# Editing a nanobody against a molybdopterin synthase sulfur carrier

A proline in a surface loop sits at the centre of this site on the molybdopterin synthase sulfur carrier subunit from Chloroflexota. Around it lie the edge of a strand and the ends of two helices. All structures here are predicted, and every outcome is computed from them rather than measured.

Target sequence: MLVKVKLFATLRKYLPGATLGTAVDFEVQEGSSLLDLFALLNIPAEEVKLTYVNGIYCDPETILNNADEVGIFPPVGGG

Starting nanobody: QVQLQESGGGVVGPGGSLRLACAFSGRTDSIRAIAWFRQTPGEERDFVAAIYLNSGARSYGDFVEGRFTITRDNAKNTVNLQMNFLKPEDTADYYCAAHIIDSLGNGYYYWGQGTQVTVSS

Folding the sequences together gives this model.
Amino acid sequence: MLVKVKLFATLRKYLPGATLGTAVDFEVQEGSSLLDLFALLNIPAEEVKLTYVNGIYCDPETILNNADEVGIFPPVGGG
Amino acid sequence: QVQLQESGGGVVGPGGSLRLACAFSGRTDSIRAIAWFRQTPGEERDFVAAIYLNSGARSYGDFVEGRFTITRDNAKNTVNLQMNFLKPEDTADYYCAAHIIDSLGNGYYYWGQGTQVTVSS
């Protein structure tokens, strides 16, 4: 299945073609969670502060569905 | 360092299909993903597709809309882009690239020389 992934700020380096506000279709297995998506992208979970799915804040354990729109945001700076 | 060579470009009618190949070599253990980009004269490069070498995960530009499939051949350092239902707007130079994140966290690409795809009426 495909999900639409948009990475913000410093996280854009983890996705080829992640330019200015663009989303890419990313293939995941049916039943995958947000945590599974982070692993496929090789994003350390501690670099993720907030995740949207279809405009709604979701926990990392959230199961994704086909065509979900996922936004992933880093921490603002921890300190 | 990494070397990449594209092949499979050509001329096809609208609705046609082409299969691009990218052979990569060199320090392949440092490659995070193999990607395809395309460029028309006077425009920026557009992301087409990528396959992550460690996980096999695949990603596509939104304009692809299920028409292209990126795959990696078994036991070879070759990545293929199957392009179906081609449109005149898909006409471009197609570049293969190796995506690397170095130990300092900087992302960069090694680029191939490109292969021309022309979709003509």

Residues are numbered sequentially along each chain, without an antibody scheme. The proline is target Pro16, initially surrounded by the binder's Phe47, Ala50, Tyr52 and His99. Every edit is to the binder, and each mutant is made from and compared with the incumbent, the best design so far.

## 1. Positions 55, 57 and 58

This CDR2 mutant has threonine in place of Ser55, serine in place of Ala57 and tyrosine in place of Arg58. Ser55 grazes target Leu40, and Ala57 rests against target Phe26 and Leu40. Arg58 lies along target Glu27, sharing a backbone hydrogen bond and a salt bridge with it.

The substitutions greatly reduce predicted affinity for the target. No reliable binding mode emerges. Lost charge pairing or added polarity beside a hydrophobic patch could be responsible.

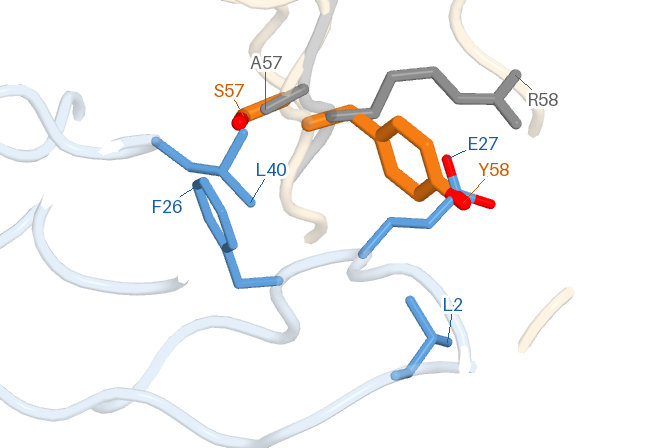
Serine in place of Ala57 and tyrosine in place of Arg58 are overlaid on the incumbent's pose near target Phe26, Glu27 and Leu40, with old side chains gray, new ones orange and target residues blue. Here and below, any dashes link polar atoms that lie close in one sampled model; the description keeps to bonds found in a majority of the models.

## 2. Position 58

Leucine in place of Arg58 changes only the salt-bridge partner of target Glu27.

This edit yields a looser binder in the prediction. The complex cannot be modelled with confidence, but an uncharged side chain probably suits the acidic neighbour less well.

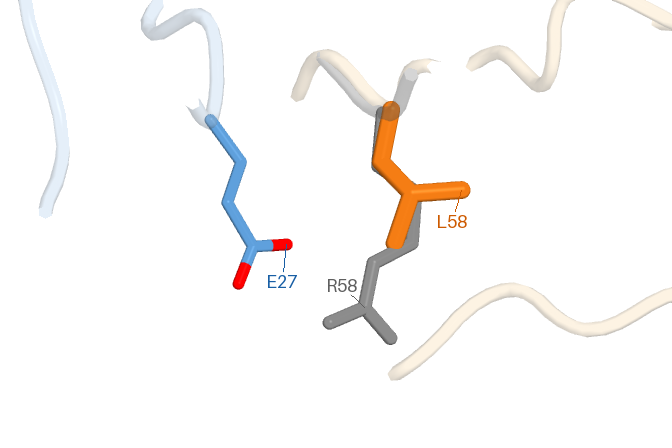
Leucine in place of Arg58 is shown with target Glu27.

## 3. Position 109

The mutant has tryptophan in place of Tyr109, a CDR3 residue that hydrogen-bonds to the backbone of target Gly17.

Relative to the incumbent, the edit is predicted to disfavor complex formation. The new contacts are uncertain. Tryptophan is bulkier and has no hydroxyl, so it may be unable to reproduce that bond.

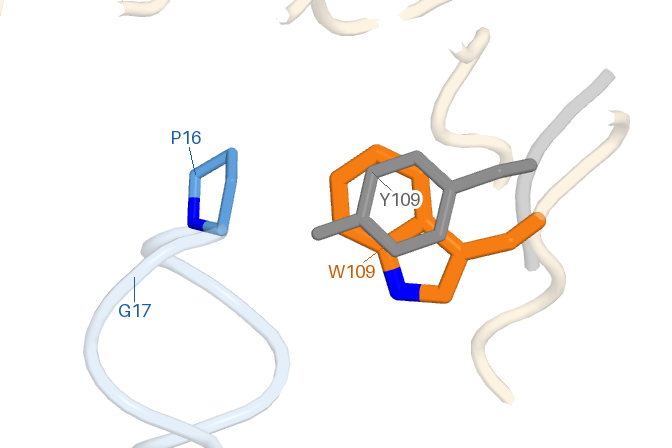
Tryptophan in place of Tyr109 is shown with target Pro16 and Gly17.

## 4. Positions 101 and 109

CDR3 takes valine in place of both Ile101 and Tyr109. Ile101 leans on target Lys13 and Tyr14, while Tyr109 bonds to target Gly17.

The substitutions sharply reduce computed affinity. The binder finds no dependable placement, perhaps because the shorter side chains fall short of the helix and loop.

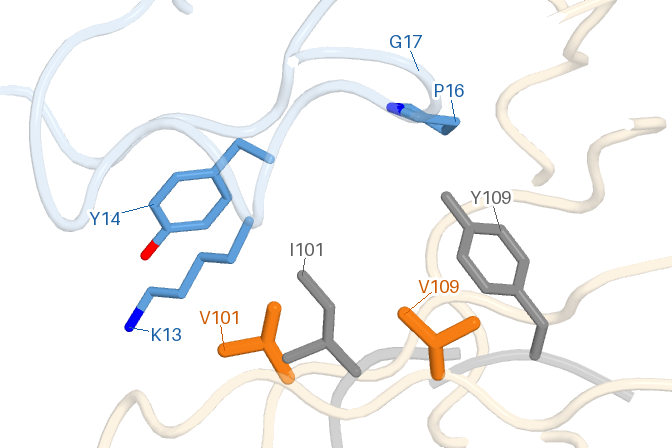
Valines in place of Ile101 and Tyr109 appear with target Lys13, Tyr14, Pro16 and Gly17.

## 5. Positions 55 and 58

The edits are asparagine in place of Ser55, which skims target Leu40, and lysine in place of Arg58, the partner of target Glu27.

Together they yield a binder predicted to be tighter, and it becomes the incumbent. Asn55 hydrogen-bonds to the backbone of target Leu40. Lys58 keeps the backbone bond and contact with Glu27 but not the salt bridge, and binder Arg32 loses its bonds to the backbone of target Tyr14 and Leu41. Asparagine's longer reach may outweigh these losses, though neither edit is tested alone here.

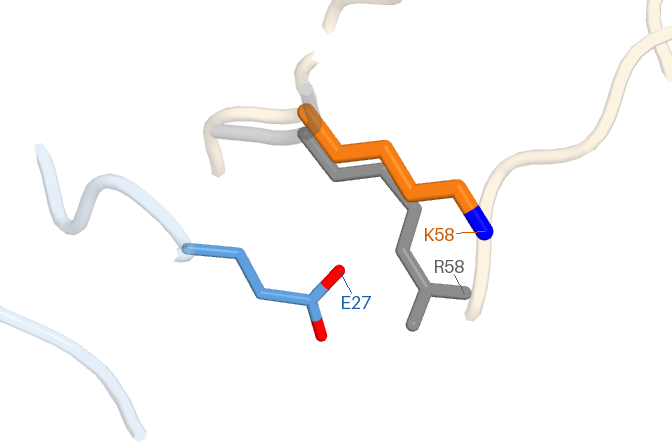
Lysine in place of Arg58 is shown with target Glu27.

## 6. Positions 50, 52 and 101

This mutant has proline in place of Ala50, phenylalanine in place of Tyr52 and valine in place of Ile101. In CDR2, Ala50 touches target Pro16, and Tyr52 meets target Pro16, Phe26 and Leu41 while bonding to the backbone of target Tyr14. Ile101 contacts target Lys13 and Tyr14.

Relative to the incumbent, the edits seem to strongly disfavor the modelled complex. No trustworthy arrangement results. Proline might distort the start of CDR2, but its effect is not isolated.

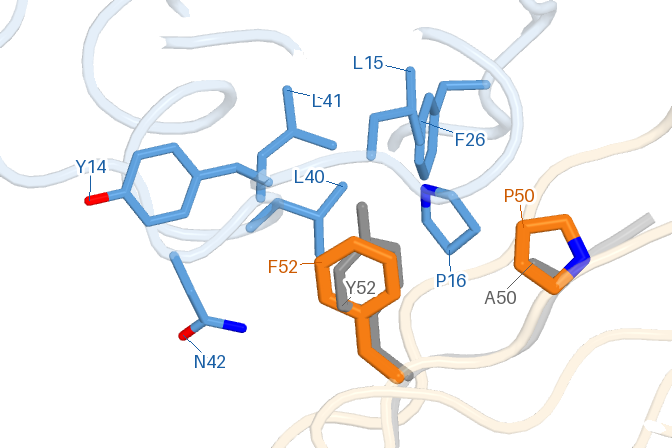
Phenylalanine in place of Tyr52 and proline in place of Ala50 appear with target Tyr14, Pro16, Phe26 and Leu41.

## 7. Position 52

Phenylalanine in place of Tyr52 now comes alone, keeping the ring beside target Pro16 and removing the hydroxyl that bonds to target Tyr14.

The substitution enhances predicted affinity and is carried forward. Phe52 nestles against target Leu15 as well as Pro16, Phe26 and Leu41. Binder Arg32 regains its bond to target Tyr14, while binder Phe37 leaves target Gly17. This largely nonpolar patch appears to need the ring more than the hydroxyl, which points to the other edits, or the combination, as the previous mutant's problem.

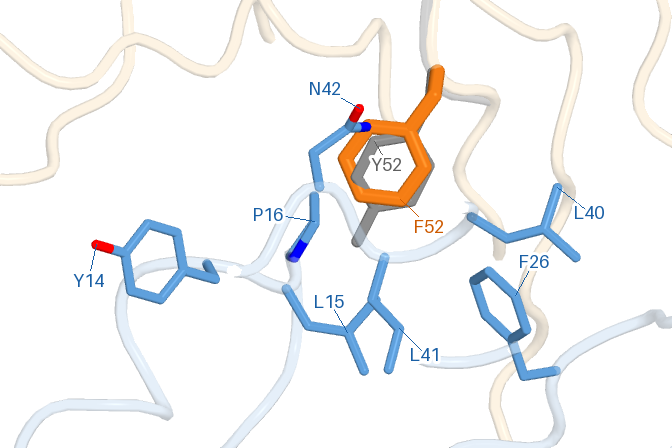
Phenylalanine in place of Tyr52 is shown with target Tyr14, Leu15, Pro16, Phe26 and Leu41.

## 8. Positions 52, 59 and 101

The edits are tyrosine in place of Phe52, tryptophan in place of Ser59 and aspartate in place of Ile101. Phe52 occupies the patch around target Pro16, Ser59 of CDR2 touches target Phe26, and Ile101 meets target Lys13 and Tyr14.

Applied together, they yield a tighter predicted binder, the new incumbent. Trp59 spreads over target Leu15, Pro16, Val24 and Phe26 and hydrogen-bonds to the Pro16 backbone. Tyr52 bonds to the backbone of target Tyr14 and Leu41 and touches target Pro16, Leu41 and Asn42. Asp101 makes no lasting contact.

Elsewhere in the binder, Phe37 returns to target Gly17, Tyr109 reaches target Pro16 as Phe47 and Ala50 leave it, and Arg32 loses its bond. The broad tryptophan ring plausibly fills space that serine leaves empty, although this mutant cannot apportion credit.

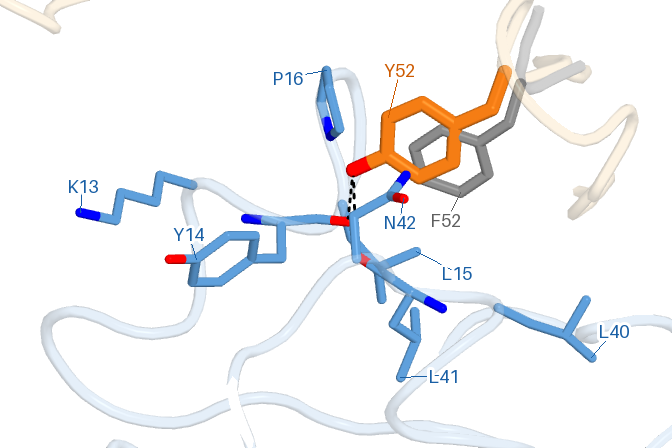
Tyrosine in place of Phe52 is shown with target Tyr14, Pro16, Leu41 and Asn42.

## 9. Position 55

The mutant has valine in place of Asn55, which hydrogen-bonds to the backbone of target Leu40.

Relative to the incumbent, the edit is predicted to strongly disfavor complex formation. Val55 only brushes Leu40, and binder Phe37 parts from target Gly17. A helix end exposes backbone carbonyls, which probably suit an amide donor better than a branched hydrocarbon.

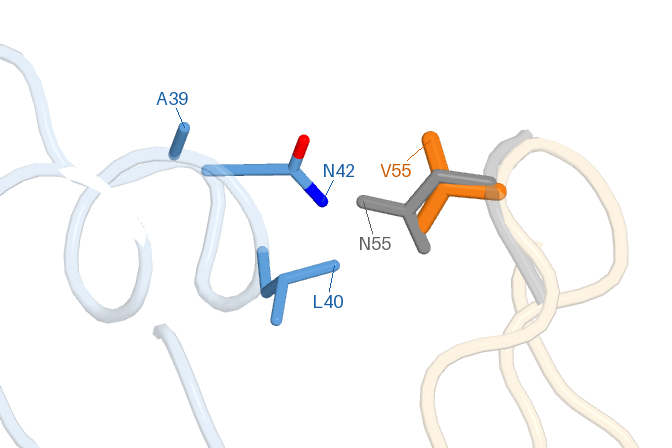
Valine in place of Asn55 appears with target Ala39, Leu40 and Asn42.

## 10. Positions 52, 99 and 109

This mutant has serine in place of Tyr52, phenylalanine in place of His99 in CDR3 and valine in place of Tyr109. The old rings all touch target Pro16, and the tyrosines also bond to the target backbone.

The substitutions greatly reduce expected affinity. The binding geometry is left unresolved, possibly because much of the aromatic enclosure around the proline is gone.

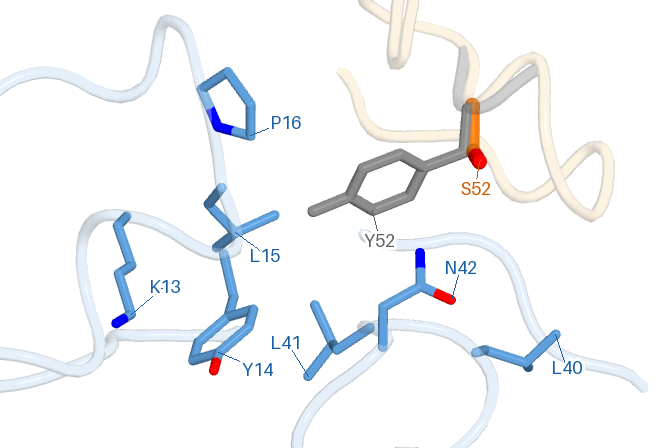
Serine in place of Tyr52 is overlaid on the incumbent's pose near target Tyr14, Pro16 and Leu41.

## 11. Positions 52 and 109

The edits are threonine in place of Tyr52 and aspartate in place of Tyr109. Both tyrosines flank target Pro16 and bond to nearby target backbone.

The pair yields a far looser binder in the prediction. The binder shifts, and neither new residue holds a steady contact. Binder Asn54 and Trp59 lose their bonds to target Asn42 and Pro16, respectively, suggesting that one or both rings help position the rest of the interface.

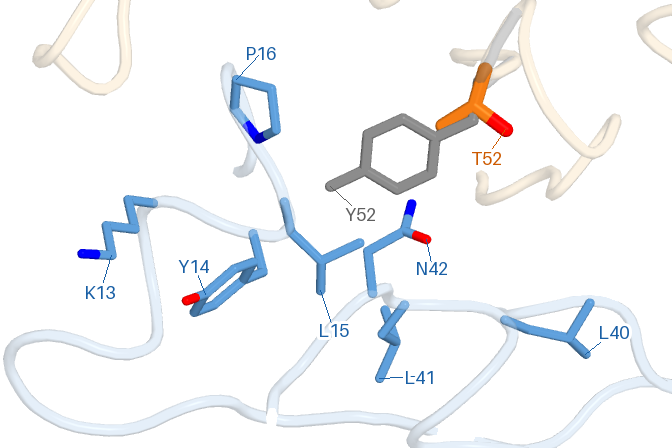
Threonine in place of Tyr52 is shown with target Tyr14, Pro16, Leu41 and Asn42.

## 12. Position 59

Serine in place of Trp59 removes the ring covering target Leu15, Pro16, Val24 and Phe26.

Relative to the incumbent, the edit seems to disfavor the computed complex. Ser59 reaches only Phe26. Binder Phe47 and Ala50 return to target Pro16, and binder Tyr52 gains target Phe26 but loses its bond to target Leu41. These adjustments apparently cannot replace tryptophan's surface and hydrogen bond, and this lone reversal supports a contribution from Trp59 itself.

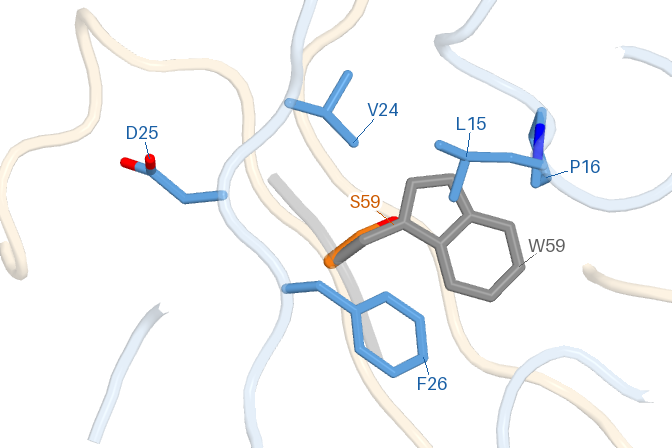
Serine in place of Trp59 appears with target Leu15, Pro16, Val24 and Phe26.

## 13. Positions 55 and 58

The mutant has aspartate in place of Asn55, which bonds to target Leu40, and tyrosine in place of Lys58, which lies along target Glu27.

The substitutions markedly reduce predicted affinity. No convincing complex forms in the model. Aspartate cannot donate asparagine's hydrogen bond, and both edits make CDR2 more negative, which may be unwelcome near Glu27.

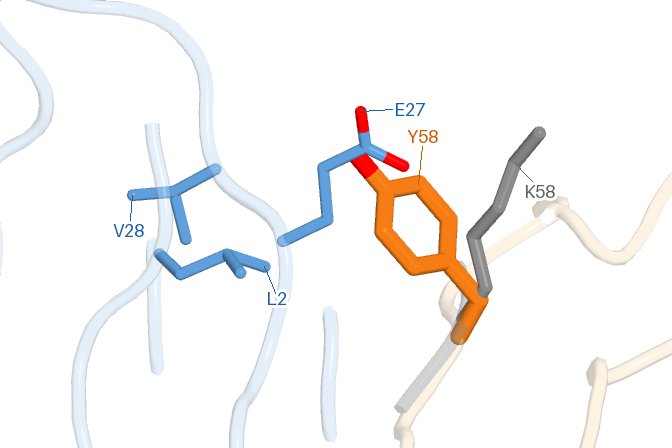
Tyrosine in place of Lys58 is overlaid on the incumbent's pose near target Leu2, Glu27 and Val28.

## 14. Positions 54 and 58

CDR2 takes threonine in place of Asn54, which hydrogen-bonds to target Asn42, and asparagine in place of Lys58, beside target Glu27.

These edits are expected to yield a much looser binder. Its placement is too uncertain to read contacts from. Shorter reach at 54 or lost charge at 58 could each matter.

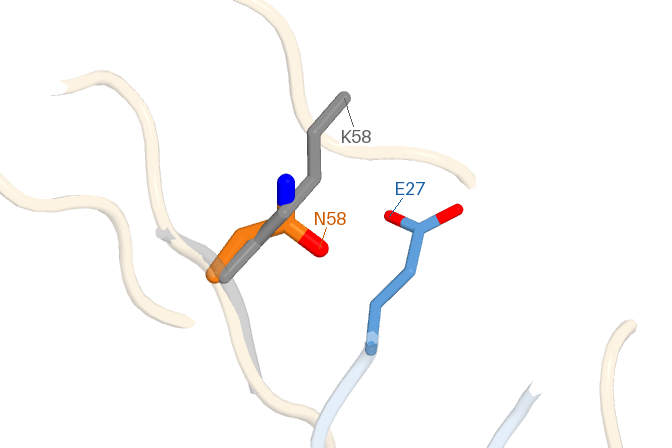
Asparagine in place of Lys58 is overlaid on the incumbent's pose near target Glu27.

## 15. Positions 52 and 59

The edits are phenylalanine in place of Tyr52, which bonds to target Tyr14 and Leu41, and serine in place of Trp59, which spans the target's loop and strand.

Relative to the incumbent, they are predicted to disfavor complex formation. Phe52 contacts target Leu15, Pro16, Phe26, Leu40 and Leu41, while Ser59 meets only Phe26. Phenylalanine, helpful earlier alongside Ser59, seemingly cannot make up for the missing tryptophan.

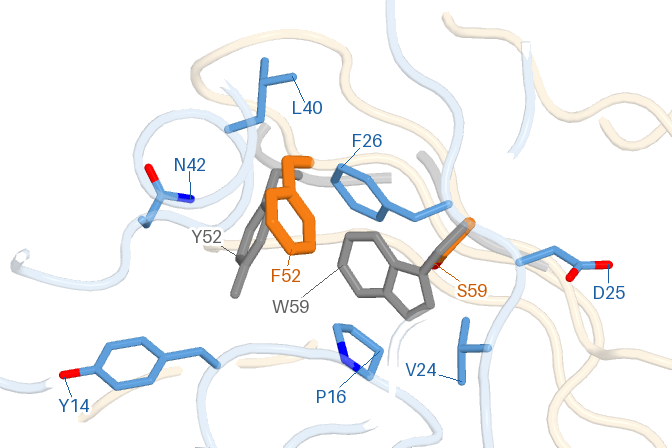
Phenylalanine in place of Tyr52 and serine in place of Trp59 appear with target Pro16, Val24, Phe26 and Leu40.

## 16. Positions 58 and 59

This mutant has arginine in place of Lys58, next to target Glu27, and serine in place of Trp59, which covers target Pro16 and its hydrophobic neighbours.

The substitutions reduce modelled affinity. Arg58 keeps the backbone bond and restores the salt bridge to Glu27, but Ser59 touches only target Phe26 and binder Tyr109 slips off target Pro16. The salt bridge appears insufficient to offset the lost packing.

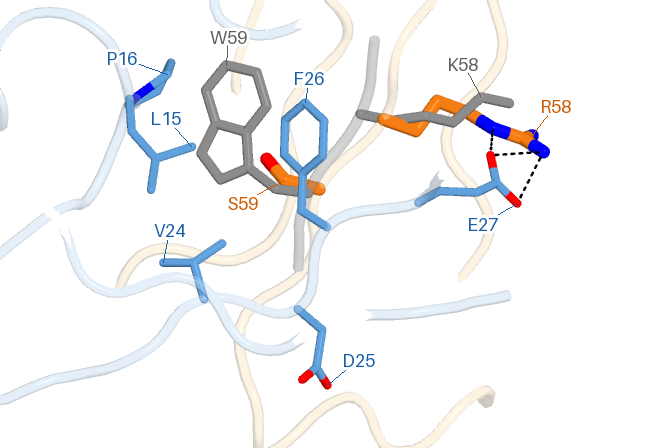
Serine in place of Trp59 and arginine in place of Lys58 appear with target Pro16, Val24, Phe26 and Glu27.

## 17. Positions 54, 55 and 109

The edits are aspartate in place of Asn54, tyrosine in place of Asn55 and histidine in place of Tyr109. The old residues hydrogen-bond to target Asn42, Leu40 and Gly17, respectively.

The combination yields a far looser predicted binder. The model settles on no clear orientation. Disrupted hydrogen bonds are a plausible cause, but no single edit can be blamed.

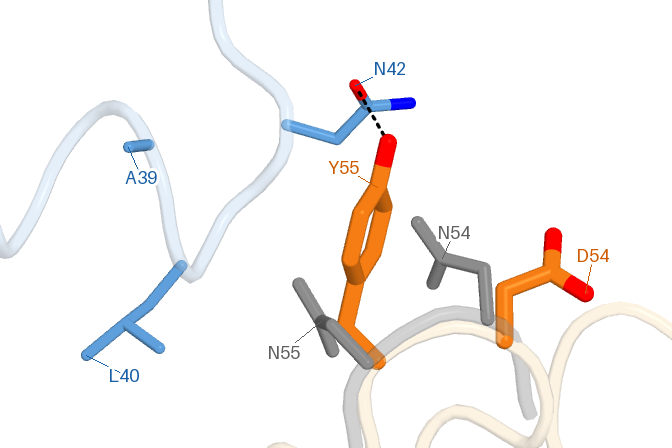
Tyrosine in place of Asn55 and aspartate in place of Asn54 appear with target Ala39, Leu40 and Asn42.

## The resulting design

The best design is mutant 8, which differs from the start by Asn55, Lys58, Trp59 and Asp101. It is predicted to be far better than the starting nanobody, with moderate confidence in its interface.

Final sequence: QVQLQESGGGVVGPGGSLRLACAFSGRTDSIRAIAWFRQTPGEERDFVAAIYLNNGAKWYGDFVEGRFTITRDNAKNTVNLQMNFLKPEDTADYYCAAHIDDSLGNGYYYWGQGTQVTVSS

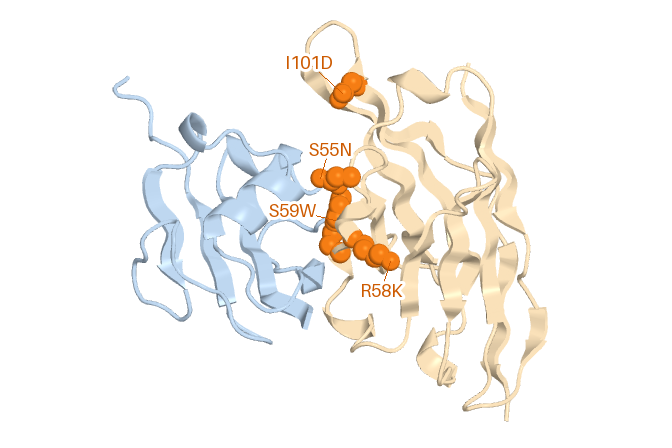
The whole final complex shows the target in pale blue and the binder in pale orange, with side chains that differ from the start as orange spheres.

## What this target wants

The predictions favor aromatic side chains around target Pro16. Tryptophan at binder position 59 links that loop to target Val24 and Phe26. Position 52 suits a ring: phenylalanine beats tyrosine alongside Ser59, but the two are not compared alongside Trp59. Tyrosine at 109 reaches the backbone of target Gly17 and outperforms tryptophan. Binder His99, Phe37 and Phe47 complete the enclosure of the loop, though none is tested alone, and Asp101 has no demonstrated role.

At the rim, the predictions favor asparagine at 55 as a hydrogen-bond donor to the backbone of target Leu40, with binder Asn54 meeting target Asn42. The backbones of binder residues 58 and 60 pair with target Glu27 and Asp25, and a long, positive side chain seems best at 58, even without a salt bridge.

Single edits argue against valine at 55, leucine at 58, serine at 59 and tryptophan at 109. Combined edits suggest, less directly, avoiding small side chains at 52 and 109, proline at 50 and acids at 54 and 55.